Substitutions in an antibody against very short patch repair endonuclease

The target was bacterial very short patch repair endonuclease: MARIKGKDTLPERQVAALLSPHGLSWESHAADLPGRPDLVFRDAKVVVFVDGDFWHGWRFPQWRDKLSVEWEAKIKRNRERDVRNQRKLRRMGWKVVRLWEHQICDNPDSAKRRVLVALGLEPLMELLT

The starting antibody Fv, with its heavy chain (HC) and light chain (LC) each numbered sequentially, was: VH: EVQLQQSGPELVKPGASVKISCKASGYTFTYVAMNWMKQSPEKSLEWIGEIRPKSGSTTDNQKFKAKATLTVDKSSSTAYMQLKSLTSEDSAVYYCARGGSLYWGQGTSVTVSS VL: DIVLTQSPASLAVSLGQRATISCRASESISGSYGAQLQWYQQKPGQPPKVLIYAASYLESGVPARFSGSGSGTDFSLNIHPVEEDDIAMYFCQQHYKKPSTFGGGTKLEIK

The predicted pose of the binder on its target:
Amino acid sequence: MARIKGKDTLPERQVAALLSPHGLSWESHAADLPGRPDLVFRDAKVVVFVDGDFWHGWRFPQWRDKLSVEWEAKIKRNRERDVRNQRKLRRMGWKVVRLWEHQICDNPDSAKRRVLVALGLEPLMELLT
Amino acid sequence: EVQLQQSGPELVKPGASVKISCKASGYTFTYVAMNWMKQSPEKSLEWIGEIRPKSGSTTDNQKFKAKATLTVDKSSSTAYMQLKSLTSEDSAVYYCARGGSLYWGQGTSVTVSS
Amino acid sequence: DIVLTQSPASLAVSLGQRATISCRASESISGSYGAQLQWYQQKPGQPPKVLIYAASYLESGVPARFSGSGSGTDFSLNIHPVEEDDIAMYFCQQHYKKPSTFGGGTKLEIK
Repeated sequence: MARIKGKDTLPERQVAALLSPHGLSWESHAADLPGRPDLVFRDAKVVVFVDGDFWHGWRFPQWRDKLSVEWEAKIKRNRERDVRNQRKLRRMGWKVVRLWEHQICDNPDSAKRRVLVALGLEPLMELLT
Repeated sequence: EVQLQQSGPELVKPGASVKISCKASGYTFTYVAMNWMKQSPEKSLEWIGEIRPKSGSTTDNQKFKAKATLTVDKSSSTAYMQLKSLTSEDSAVYYCARGGSLYWGQGTSVTVSS
Repeated sequence: DIVLTQSPASLAVSLGQRATISCRASESISGSYGAQLQWYQQKPGQPPKVLIYAASYLESGVPARFSGSGSGTDFSLNIHPVEEDDIAMYFCQQHYKKPSTFGGGTKLEIK
């Protein structure tokens, strides 16, 4: 099992705890991929990003007016970078799963299943609810 | 849906060998390890080992290293466990379970009778 | 090998009451990824069914009256309120170190 080097956020630890007992292993923070995805499954060509809701702007258009100019710009840049990196990864043939902090905390089983479906370990139609 | 279908019950004599199959469906067989467990009457479960289907590599419980051999056939999405040199101590229900042990086969009863 | 000791071996509880099952590990099974402990229910003639994974996460489709807690070496499975459908054997399993090991089981009955 790969250990997350130099970074160990609570949401990342939660995702690892959800996936590790399933007999899965992954590479953490791969420097050779756009955006340095938090988890990389190379055989399945799946990457997982574990995003903090604030830093990556979950529903940013809905609350951006509550931020200082400096913070609004920072979140906007992060979101734009996320879009660019995601586009690059998809052009390279990768599936991209983005798990948000609140999703992991509020419904960990659903977050886990999204990763398992992307890996081909669960049926796809269970995601269409 | 994910399913693991094991081969049927075995009644065998001491010293014989058996090969139990576990056919997987509903998921990509090569992306997650397959585990094997033994459950004796009135005893807790014991982990025998796991096999990674893509490479065929195994991690075995040393207690079972001489007893059990794990293999796979990737083309049929089937895992196998061969038990050799059977004795009455090997009489048990044997399970396959996908990594994480959320999905179990139905079990295969092996009875070794003299 | 990490030994898991379950207690009690047998437990009889009235309908509607709380059942608590303990699993104690011979060494810590909590690491960087949290505790790697699962709880199972097994009824006669059936394979084990996962109730709780990672010590405290409820598996999909398992009733909310099941819960798990603990860390390090001491873990508990709680059932409240106990229902007739809960008559079964219960096992804990650790995945922290290989070989993976199981507790000896706890039989739950209704008084």

All structures and effects described here were computed, by predicting each complex and assessing its interface, rather than measured.

The first candidate combined LC S32D + LC Y33I, and predicted binding was reduced. In CDR-L1, S32 had only grazed target R13, while Y33 lay against A16 and A17 on a target helix. An aspartate near an arginine might seem attractive, but the model could no longer place the antibody reliably, and either substitution could have been responsible. The starting design remained the current lead.

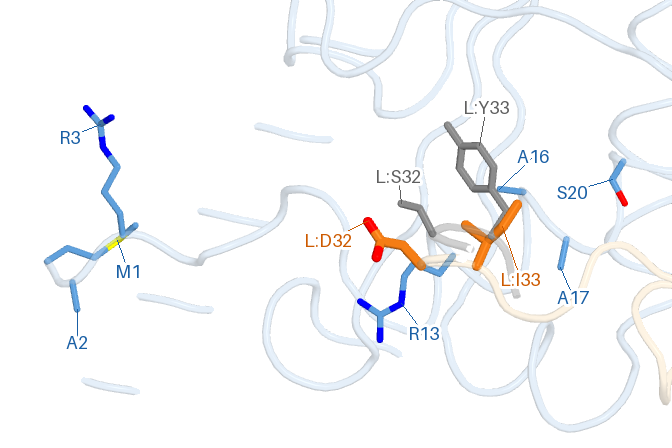
LC S32D + LC Y33I near target R13, A16 and A17, with old side chains in gray, new ones in orange and target residues in blue. Only one of the repeated predictions is pictured each time, with dashes for its possible hydrogen bonds; the text goes by what most predictions agree on, which may be fewer bonds.

With HC Y27L + LC Q38Y, the predicted effect was strongly negative. Y27, in CDR-H1, had packed against target L121, and Q38, in CDR-L1, had just reached target P21. No dependable pose emerged. Losing an aromatic face at one site or adding bulk at the other might each explain that.

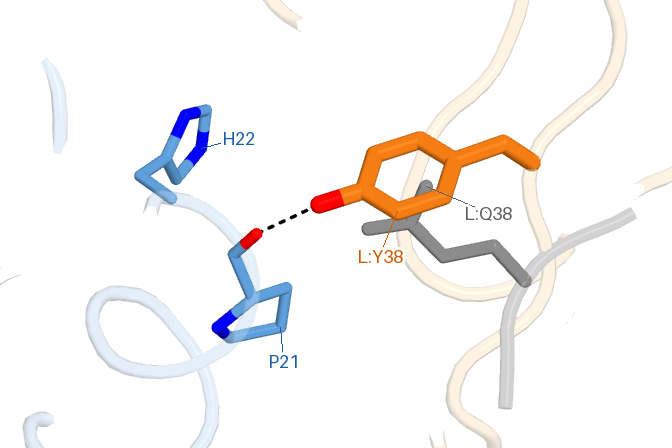
LC Q38Y beside target P21 and H22.

HC Y31F + HC G99E was heavily disfavored by the calculation. Y31 had rested on target D43 and A44, and G99, in CDR-H3, had skimmed the target loop from P21 to G23. The placement became uncertain. Perhaps a charged side chain found no room where glycine had been, although the missing tyrosine hydroxyl could also have mattered.

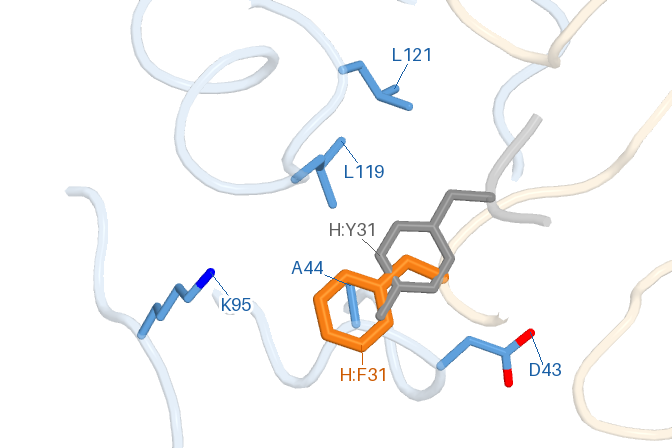
HC Y31F beside target D43 and A44.

Next came HC Y27F + HC G100H, and predicted binding was improved. F27 still packed on target L121, so that contact did not need the hydroxyl. In CDR-H3, H100 kept glycine's backbone hydrogen bond with target P21 and added packing against P21 and G23.

Nearby, HC R52 gained a hydrogen bond to the target G23 backbone, HC L102 reached target P21, and LC Y33 reached target W26. HC V32 lost its packing on target L24, as did HC Y103 on target E122. A closer fit around the P21 loop was a plausible explanation, though neither substitution was tested alone. This pair became the current lead.

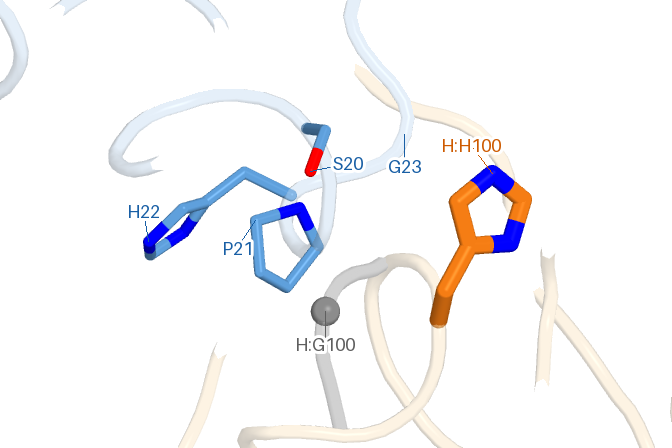
HC G100H with target S20, P21, H22 and G23.

HC F27H, on its own, made the antibody much less likely to bind, by the model. The phenylalanine had covered target L121, and with histidine there was no trustworthy pose. Since tyrosine and phenylalanine had both served here, the leucine seemed to call for a larger, more hydrophobic ring than histidine offered.

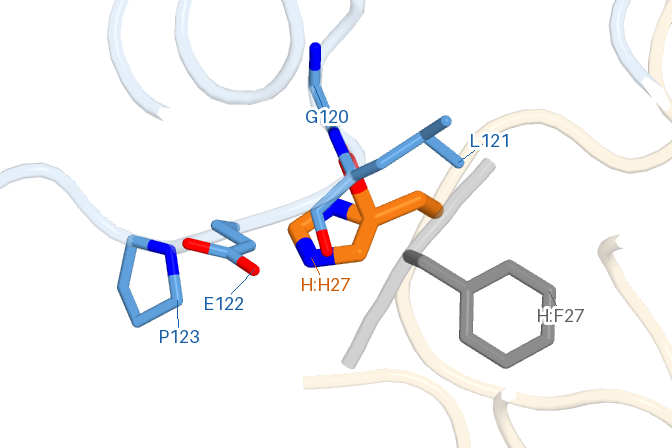
HC F27H near target G120, L121 and E122.

For HC V32I + LC Y53N, predicted binding was weaker. The larger I32 in CDR-H1 kept target L121 and added H22 and L24, while HC H100 gained a hydrogen bond to the target S20 backbone. But the framework residue Y53 had spanned target L18, P21 and K112, hydrogen bonding to the lysine, and the short asparagine reached only P21. HC A33 and HC R52 also lost their hydrogen bonds to target G23, and LC Y57 left target P108. The losses apparently outweighed the new contacts.

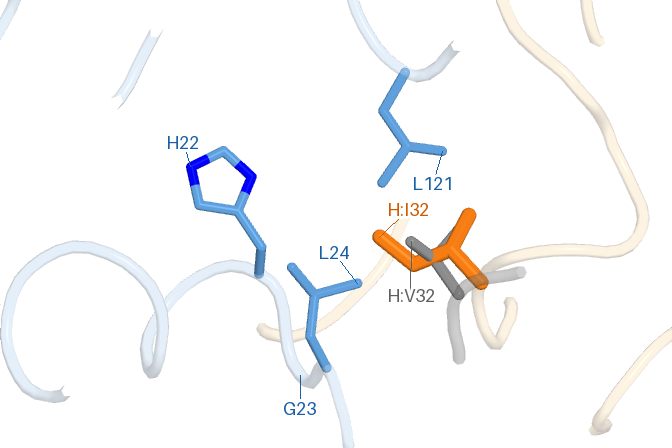
HC V32I among target H22, G23, L24 and L121.

The candidate HC K54L + LC Y33E was favored by the calculation. In CDR-H2, leucine still packed on target D43 but gave up the lysine's salt bridge. E33 stayed against target A16 and lost the tyrosine's contact with W26. The contacts therefore did not explain the gain, though it suggested that the salt bridge was dispensable. Both substitutions were carried into the current lead.

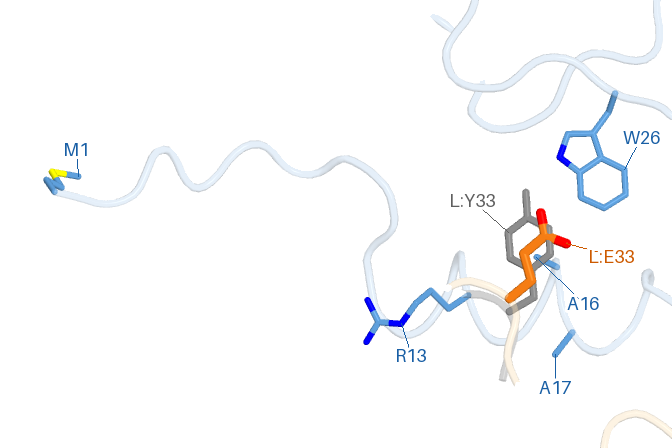
LC Y33E near target R13, A16, A17 and W26.

After HC F27I + LC E33D, predicted binding was sharply reduced. The ring against target L121 became a branched aliphatic group, and the acid against target A16 became one carbon shorter. The model found no convincing arrangement. This fitted a need for a ring at HC 27, but the shorter acid might have contributed.

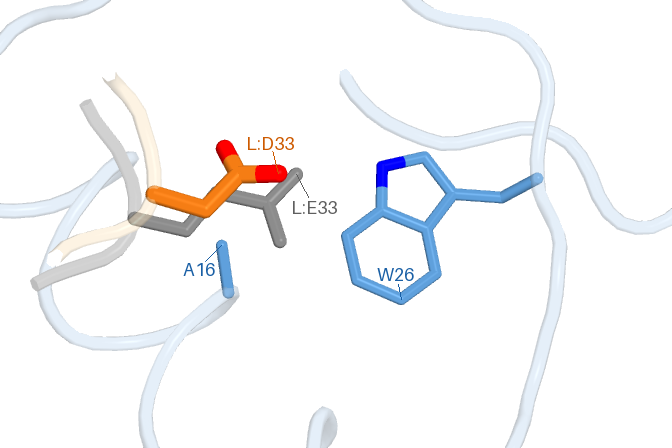
LC E33D beside target A16 and W26.

HC G99N + HC S101V also had a strongly negative predicted effect. These small CDR-H3 residues flanked H100, with G99 lightly touching target P21, H22 and G23, and S101 brushing P21. Their replacements left the pose unresolved. Light contact need not mean spare room, and small residues may have let this loop approach the target backbone.

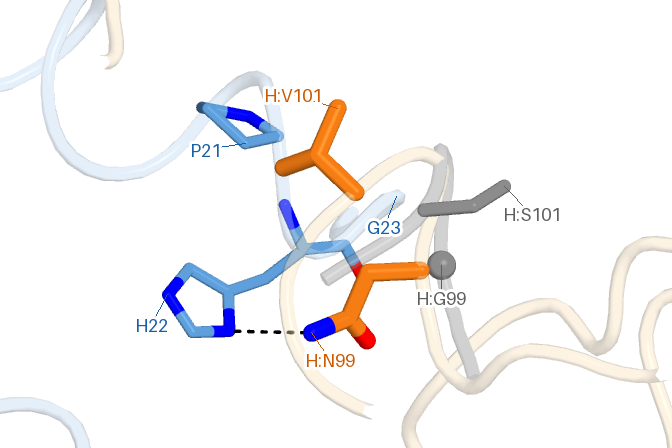
HC G99N + HC S101V next to target P21, H22 and G23.

With the single substitution HC L102P, predicted binding was stronger. Leucine had packed on target P21 and H22, whereas proline hardly met H22. However, neighboring HC S101 gained a backbone hydrogen bond with target P21, and HC Y103 packed on target E122 again, while HC T28 lost one form of hydrogen bonding to the target G120 backbone. Proline restricts backbone rotation, so it may have held CDR-H3 in a shape that suited its neighbors. It joined the current lead.

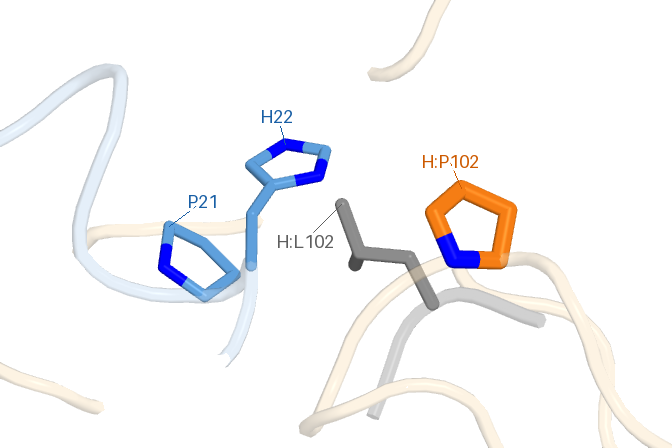
HC L102P beside target P21 and H22.

HC F27S + HC L54K was strongly disfavored by the calculation. Serine removed the ring from target L121, and lysine replaced the leucine on target D43. No reliable complex was predicted. Because earlier leads had accommodated that lysine, the serine was the likelier cause, although it was not isolated.

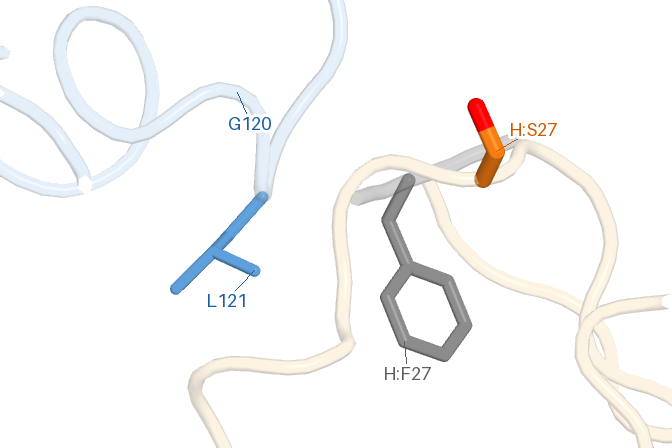
HC F27S near target G120 and L121, with the variant laid onto the earlier design's pose.

HC G26T + HC A33H, both in CDR-H1, left the antibody less likely to bind, by the model. Position 26 made no lasting target contact before or after. H33 preserved alanine's backbone hydrogen bond and packing with target G23 and added a hydrogen bond to target S25, but HC R52 lost its bond to the G23 backbone. The new bond may have been a poor trade, or threonine may have strained a loop shaped by glycine.

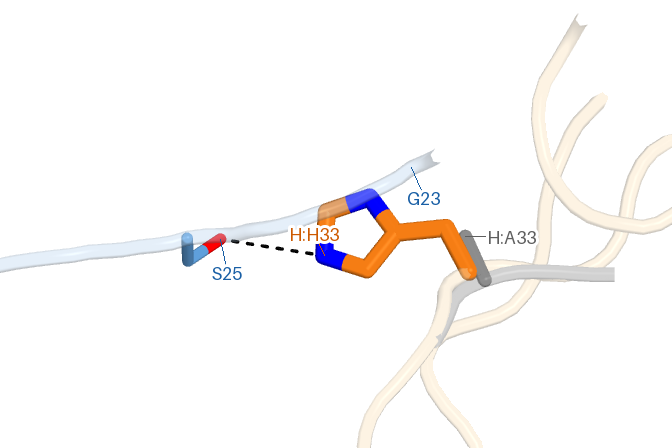
HC A33H with target G23 and S25.

For HC T28A + LC Y57P, predicted binding was far weaker, and the pose shifted. T28 had shared a backbone hydrogen bond with target G120, whereas alanine merely brushed target A44 and L119. In CDR-L2, Y57 had packed on target L18 and P108, and proline kept no steady contact. HC Y31 left target A44 for S25, F41 and R42, while HC R52 lost target G23 and HC L54 lost target D43. Removing supports from both chains may have let the antibody slide.

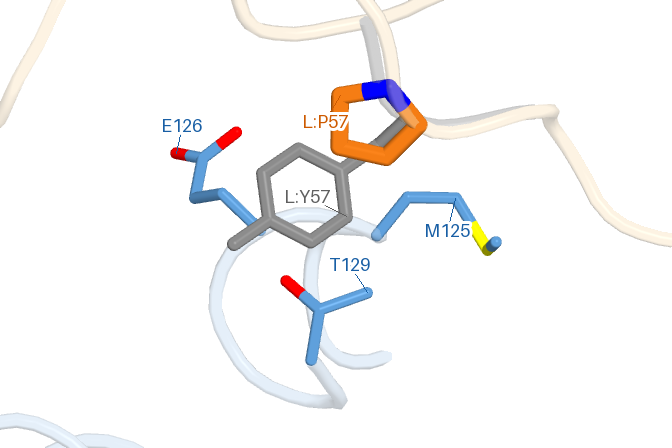
LC Y57P with target M125, E126 and T129, with the old binder laid onto the new pose.

HC T28Q alone left predicted binding essentially unchanged. Glutamine retained the backbone hydrogen bond with target G120 and added some packing on that residue. A bond between backbones can survive a change of side chain, and the extra packing seemed to be worth little. The current lead kept its threonine.

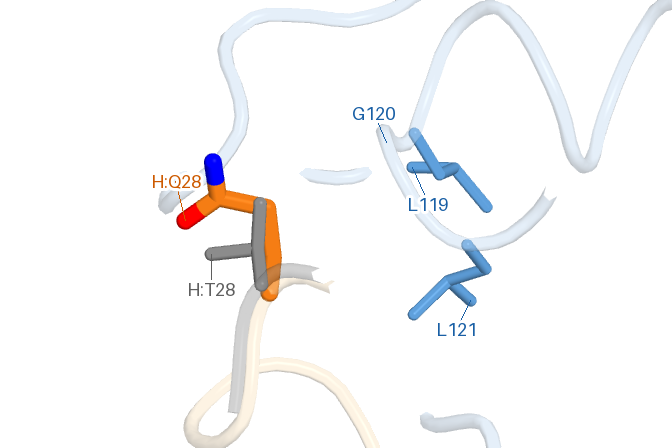
HC T28Q beside target L119, G120 and L121.

With HC R98L + LC E33Y, the predicted effect was severely negative. R98, at the base of CDR-H3, had packed on target L121, hydrogen bonded to its backbone and formed a salt bridge with target E122. Leucine could supply neither the hydrogen bond nor the charge, and the model settled on no clear pose. Tyrosine at LC 33, replacing the glutamate on target A16, had been tolerated earlier, so suspicion fell mainly on the lost arginine.

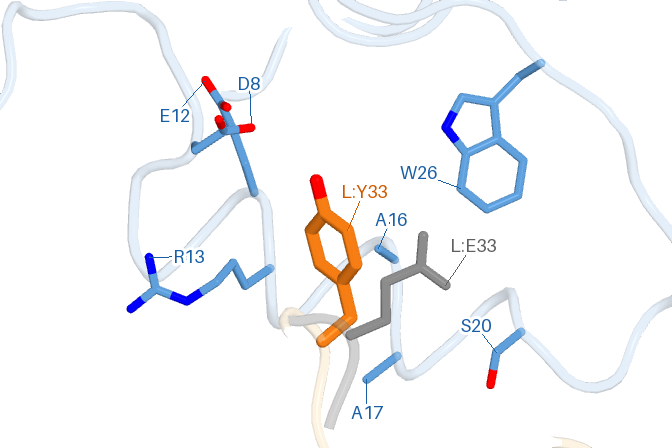
LC E33Y near target R13, A16, S20 and W26, with the variant laid onto the earlier design's pose.

HC T28Q + LC H95Q improved predicted binding. Q28 again bonded to and packed on target G120. In CDR-L3, H95 had packed against target S20, and the flexible glutamine instead made a hydrogen bond to its backbone. Elsewhere, HC Y31 lost a hydrogen bond to the target D43 backbone, HC H100 lost packing on target P21, and LC E59 lost its salt bridge with target K112. Since HC T28Q alone had been neutral, the gain probably came from LC H95Q, by itself or in combination. Both entered the current lead.

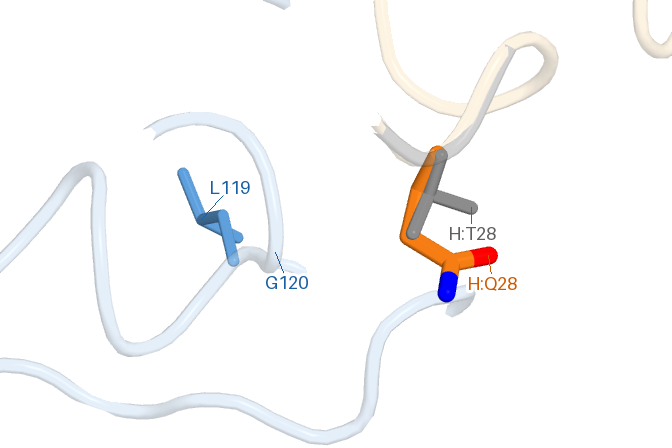
HC T28Q next to target L119 and G120.

Under HC R98S + LC E33R, predicted binding was greatly reduced, and no credible pose remained. Serine was too short and uncharged to reproduce the arginine's hold on target L121 and E122. The other substitution reversed the charge beside target A16, on the helix carrying R13. Either could have hurt, but the result echoed the earlier loss of HC R98.

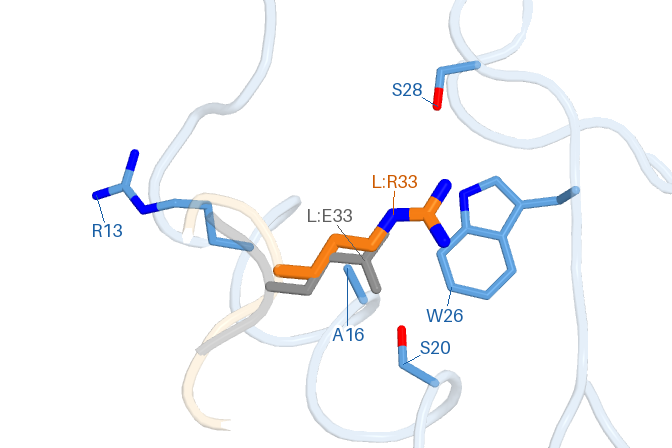
LC E33R near target R13, A16, S20 and W26.

The best design overall thus carried HC Y27F + HC T28Q + HC K54L + HC G100H + HC L102P + LC Y33E + LC H95Q. Its predicted binding was far stronger than that of the start, and its interface was modelled with confidence.

Its sequence was: VH: EVQLQQSGPELVKPGASVKISCKASGFQFTYVAMNWMKQSPEKSLEWIGEIRPLSGSTTDNQKFKAKATLTVDKSSSTAYMQLKSLTSEDSAVYYCARGHSPYWGQGTSVTVSS VL: DIVLTQSPASLAVSLGQRATISCRASESISGSEGAQLQWYQQKPGQPPKVLIYAASYLESGVPARFSGSGSGTDFSLNIHPVEEDDIAMYFCQQQYKKPSTFGGGTKLEIK

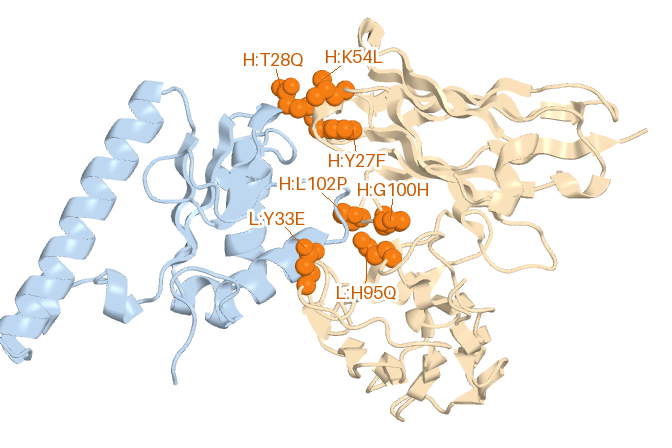
The whole final complex, with the target in pale blue, the antibody in pale orange and side chains that differ from the start as orange spheres.

The predictions favored a binder that held two target loops. At the loop from G120 to E122, they favored phenylalanine or tyrosine at HC 27 against L121, supported by HC V32, with the HC 28 backbone bonded to G120 and with HC R98 and HC Y103 engaging E122. At the loop from P21 to G23, they favored hydrogen bonds to the target backbone from HC A33, R52, H100 and S101, with glycine at HC 99 and proline at HC 102 probably shaping CDR-H3.

On the target helices, the favored design placed the aromatic LC Y53 and Y57 over L18, a glutamine at LC 95 against the S20 backbone, and a glutamate at LC 33 against A16. HC Y31 and HC L54 covered target D43 without needing a salt bridge.

The clearest change to avoid was histidine at HC 27. With less certainty, because the substitutions came in pairs, the predictions also argued against nonaromatic residues there, replacing HC R98, enlarging HC G99 or S101, and removing the rings of LC Y53 or Y57.